# Mutating a nanobody against a LytTR-type domain

An arginine, long and positively charged, sits on a strand of the target, an HTH LytTR-type domain-containing protein from Runella. The starting nanobody lays its CDR3 loop along this strand, while CDR2 rests against a tyrosine. All structures and binding changes here are computed predictions, not experimental observations.

Target sequence: MNLLPTSPGSTVTLLKDTPGTISLLRGSVTIGYDDIVRLEGESNYTRFVLANGRTLLTSRNIGFYESLLPENFLRVHKRCILNRAYVTEKCKGYVRMSDGAEVEVARRKRRIVKTRNA

Starting nanobody: QVQLQESGGGLVQAGSSLRLACAATGSTSGIVAMGWYRQAPGKQRGMVAIIFFDGPTSYADSVKGRFTISRDNAKNTVYLQMNSLKPEDTATYYCHATVLERSPSGIGTYDYWGQGTQVTVSS

Each variant is built on, and compared with, the best design so far, called the working design.

## T109D/Y110D

In CDR3, Thr109 hydrogen-bonds to the backbone of target Thr55 and Leu57, and Tyr110 leans on target Arg54. With T109D/Y110D, predicted binding improves, and both mutations enter the working design.

Asp109 still bonds to both backbone sites, while Asp110 forms a salt bridge with target Arg54. Charge pairing plausibly helps, though neither mutation is tested alone.

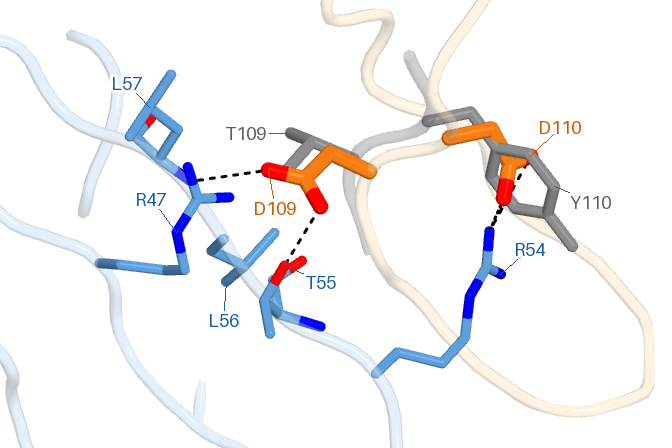
T109D/Y110D beside target Arg54, Thr55 and Leu57, with old side chains gray, new ones orange and target residues blue. Each close-up shows one of several predicted models, with close polar atoms joined by dashes; some don't hold up in repeat predictions, and the text doesn't count them.

## F52L/S103T/S105N

CDR2's Phe52 lies against target Tyr45, Leu57, Thr58 and Ser59. In CDR3, Ser103 hydrogen-bonds to target Arg54, which Ser105 only grazes. The variant should bind far less tightly than the working design.

No reliable complex emerges. Leucine may be too small to cover the surface the ring spans.

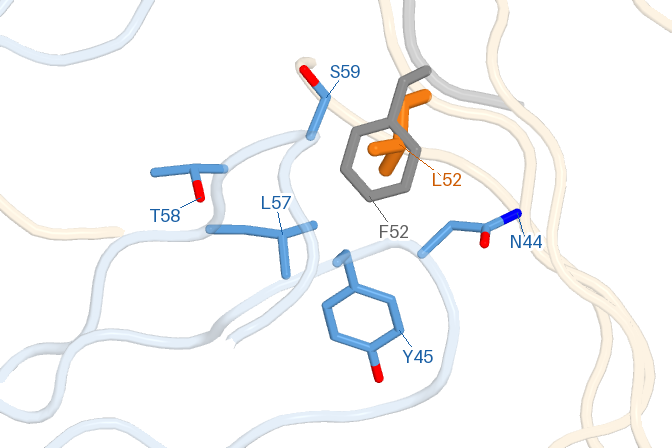
F52L among target Tyr45, Leu57, Thr58 and Ser59.

## D54H/G106D

The binder's Asp54, in CDR2, hydrogen-bonds to target Ser59, and the backbone of CDR3's Gly106 bonds to target Arg54. This variant is one to drop, as it is predicted to bind worse.

The nanobody docks differently, with His54 on target Asp34 and Asp106 salt-bridged to target Lys114. These contacts apparently fail to compensate for the original arrangement.

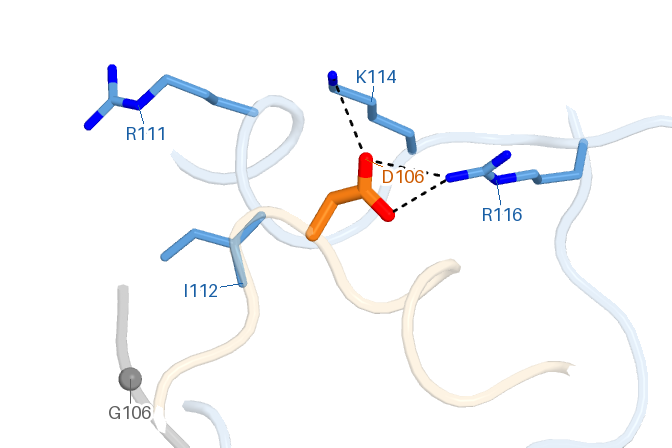
G106D near target Ile112 and Lys114, with the old binder laid onto the new pose.

## F52K/P56S/G106Y

Binder Phe52 and Pro56 both touch target Ser59, while Gly106 bonds to target Arg54. Carrying F52K/P56S/G106Y, the binder is expected to bind far worse than the working design.

Its placement is uncertain. Putting a charged lysine against a largely nonpolar patch is one likely cost.

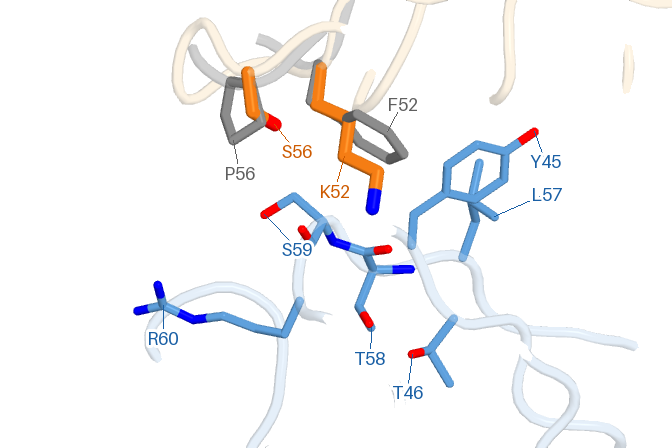
F52K/P56S near target Tyr45, Leu57 and Ser59, laid onto the earlier pose.

## F52L/S103Y/I107V

Binder Phe52 covers target Tyr45, and Ser103 bonds to target Arg54. CDR3's Ile107 contacts target Val29, with a backbone bond to target Asn52. The prediction marks these mutations as strongly affinity-reducing.

There is no dependable structure to inspect. F52L is again a suspect, but trimming Ile107 could also loosen hydrophobic packing.

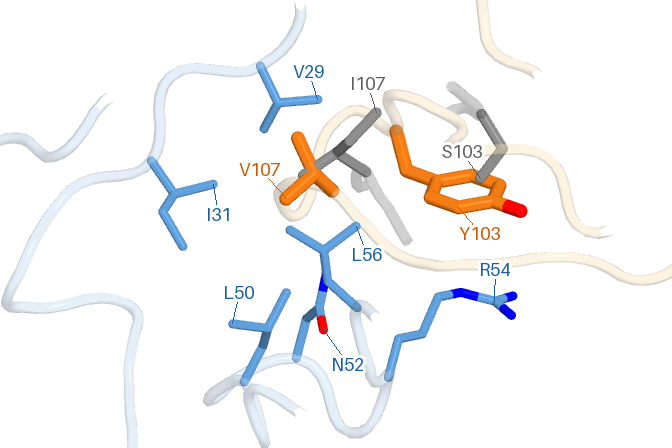
S103Y/I107V near target Val29, Asn52 and Arg54.

## P56A/E101D/S105G

Binder Pro56 rests on target Ser59, while CDR3's Glu101 and Ser105 only brush target Arg54. If the binder takes on P56A/E101D/S105G, its engagement will likely be enhanced. All three join the working design.

Although shorter than glutamate, Asp101 packs against target Arg54 and adds a salt bridge. Ala56 hardly reaches target Ser59, and Gly105 has no lasting contact. Elsewhere, binder Phe53 meets target Leu25, and Asp109 gains a backbone bond to target Arg54 as Ser103 loses its own bond there. The second salt bridge may explain the gain, but it is not isolated.

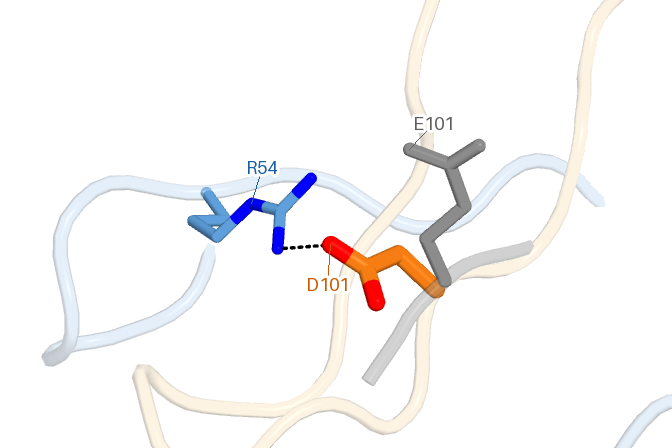
E101D beside target Arg54, with the old binder laid onto the new pose.

## S29R/I107D

CDR1's Ser29 has no stable partner, whereas Ile107 sits against target Val29. With S29R/I107D, modelled binding weakens sharply.

No clear docking is found. Aspartate is costly to strip of water, so it probably suits the valine poorly.

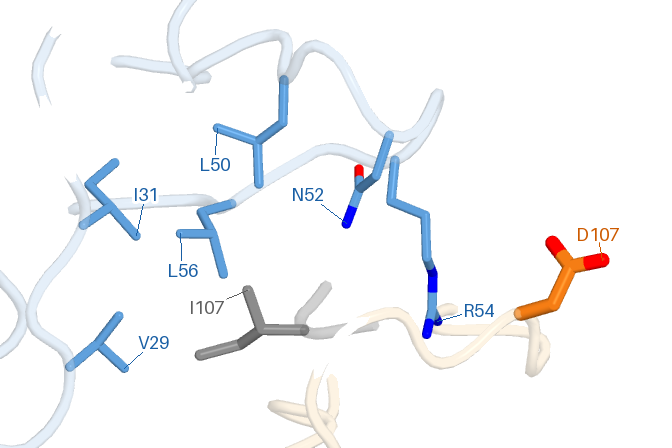
I107D near target Val29, Ile31 and Leu50, laid onto the earlier pose.

## S29I/R102Q/D109Y

Binder Ser29 lacks a steady contact, CDR3's Arg102 bonds to the backbone of target Ser28, and Asp109 runs along target residues 54 to 57. This variant should bind much less tightly than the working design.

The complex is unresolved. A bulky tyrosine might disrupt the close hydrogen bonding along the strand.

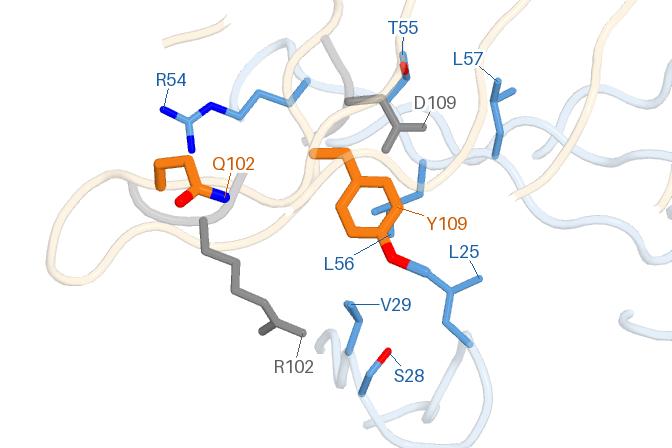
R102Q/D109Y near target Ser28, Thr55 and Leu57.

## D101R/D109E/D110V

Binder Asp101 and Asp110 both pair with target Arg54, and Asp109 bonds to the adjoining backbone. The variant is dropped, with far worse computed binding.

It yields no trustworthy pose. Removing both salt-bridging acids and adding a positive charge probably turns attraction into repulsion.

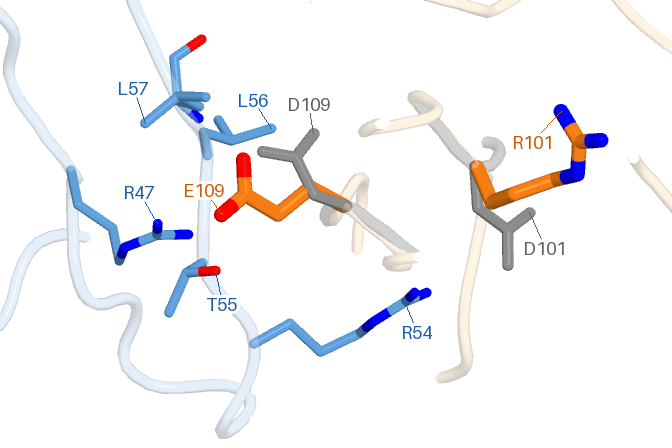
D101R/D109E near target Arg54 and Thr55, laid onto the earlier pose.

## A33W/D110Y

CDR1's Ala33 just reaches target Leu57, and Asp110 pairs with target Arg54. Carrying A33W/D110Y, the binder is predicted to bind far worse.

No convincing complex forms. Tyrosine forfeits a salt bridge, but the starting design accommodates it, so crowding by tryptophan may contribute.

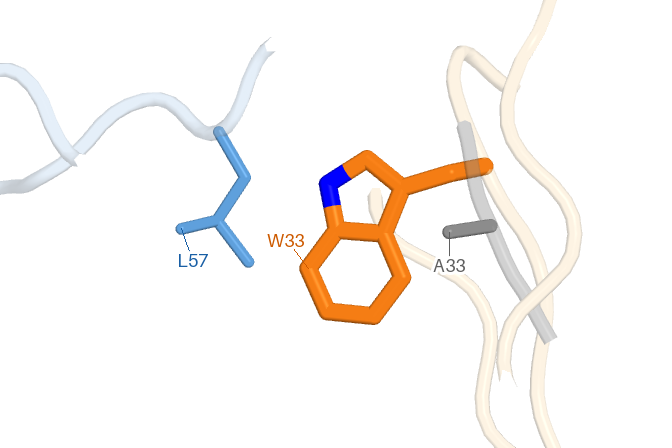
A33W beside target Leu57.

## A33L/I50Q/L100I

Binder Ala33 grazes target Leu57, CDR2's Ile50 contacts target Tyr45, and CDR3's Leu100 contacts target Val29. The combination is computed to be strongly affinity-reducing.

The pose shifts. Leu33 gains nothing, Gln50 scarcely meets target Tyr45, Ile100 moves to target Leu25, and binder Ser58 loses its bond to target Ser43. Poorer packing around the tyrosine is a plausible cause.

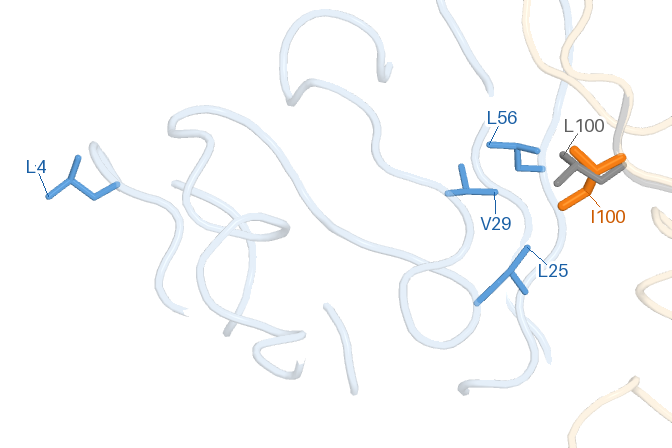
L100I near target Leu25, Val29 and Leu56.

## D54G/R102A

Binder Asp54 and Arg102 hydrogen-bond to target Ser59 and Ser28, respectively. If the binder takes on D54G/R102A, engagement will likely be severely impaired.

The nanobody relocates, pairing Gly54 with the backbone of target Val87 and leaving Ala102 without a steady partner. The lost side chains may help set the original orientation.

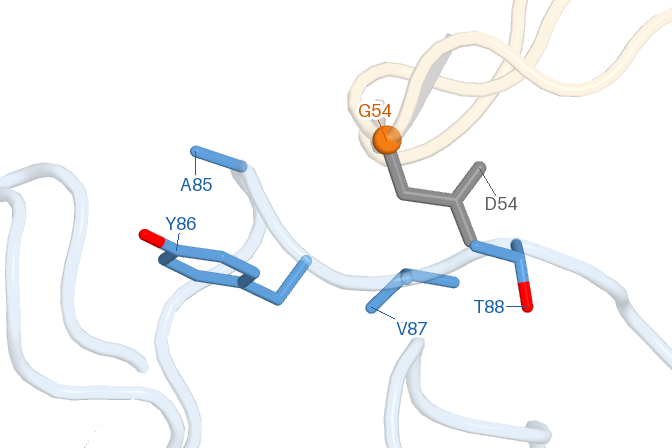
D54G near target Tyr86 and Val87, with the old binder laid onto the new pose.

## D54N/S58Q/I107Y

Binder Asp54 bonds to target Ser59, CDR2's Ser58 bonds to target Ser43 and Asn44, and Ile107 touches target Val29. With D54N/S58Q/I107Y, predicted binding falls steeply.

The binder cannot be placed reliably. Glutamine and tyrosine may both be too large for their positions.

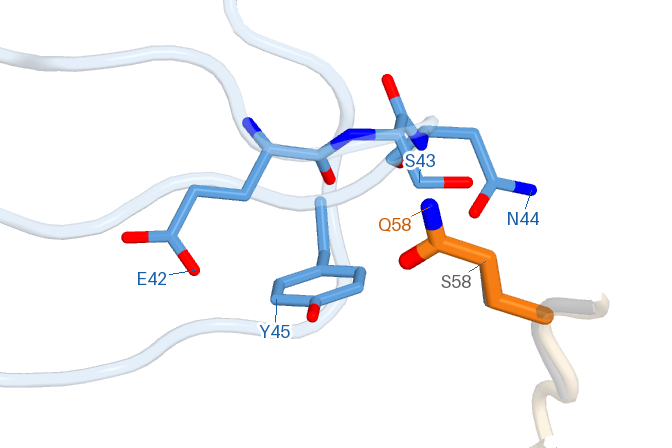
S58Q near target Ser43, Asn44 and Tyr45, laid onto the earlier pose.

## F52Y/F53R/I107L

Binder Phe52, Phe53 and Ile107 lie against target Tyr45, Leu25 and Val29, respectively. The variant should bind far more weakly than the working design.

In a different pose, Tyr52 contacts target Leu25 and Arg26 and bonds to target Ser59. Arg53 skims target Ser28, and Leu107 rests on target Asn52. Losing the three original hydrophobic pairings probably outweighs the new bond.

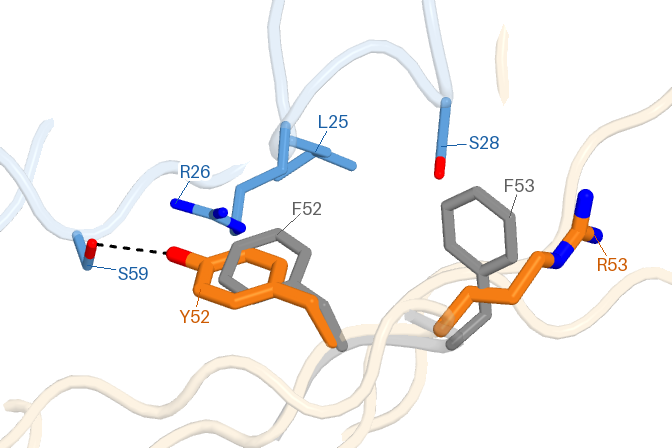
F52Y/F53R near target Leu25, Arg26 and Ser59, with the old binder laid onto the new pose.

## L100K/R102K

Binder Leu100 touches target Val29, and Arg102 bonds to the backbone of target Ser28. This variant is discarded, since its modelled binding is far worse.

No settled pose explains why. Lys100 would put charge against a nonpolar surface, while Lys102 keeps arginine's charge but lacks its hydrogen-bonding geometry.

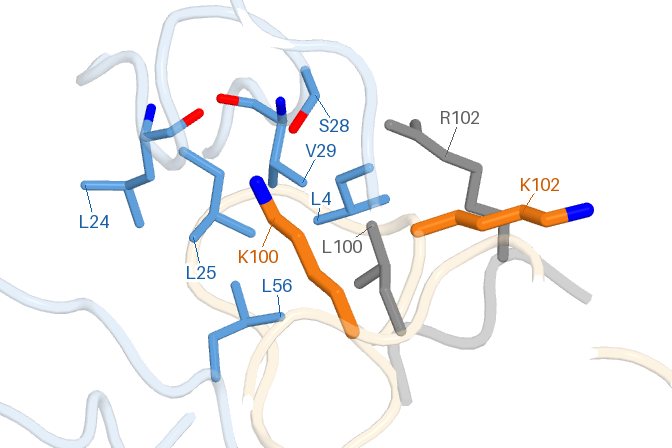
L100K/R102K near target Leu25, Ser28 and Val29, laid onto the earlier pose.

## T109D/Y110D with P56A/E101D/S105G

The best design overall carries these five mutations and is predicted to bind far better than the start, with a confidently modelled interface.

Final nanobody: QVQLQESGGGLVQAGSSLRLACAATGSTSGIVAMGWYRQAPGKQRGMVAIIFFDGATSYADSVKGRFTISRDNAKNTVYLQMNSLKPEDTATYYCHATVLDRSPGGIGDDDYWGQGTQVTVSS

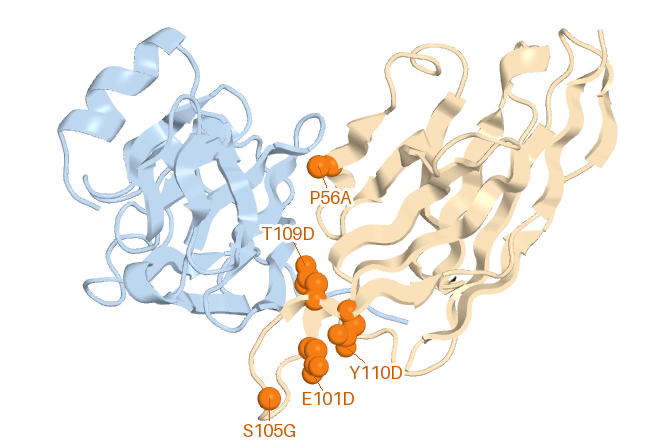
The final complex, with the target pale blue, the binder pale orange and the mutated side chains as orange spheres.

## What this target wants

The predictions favor short acidic side chains at binder positions 101 and 110, both paired with target Arg54. Alongside them, Gly106 and a compact Asp109 hydrogen-bond to the same strand.

They also favor keeping the binder's hydrophobic contacts: Ile50 and Phe52 on target Tyr45, Val32 and Phe53 on target Leu25, and Leu100 and Ile107 on target Val29. Binder Asp54, Ser58 and Arg102 supply the surrounding hydrogen bonds.

The changes to avoid appear to be charge at the hydrophobic positions, extra bulk at binder positions 33, 58, 106 and 109, and loss of the acids facing target Arg54. Even variants with conservative replacements for Phe52 or Ile107 fare poorly. Because every variant combines mutations, each of these single-position preferences remains an inference.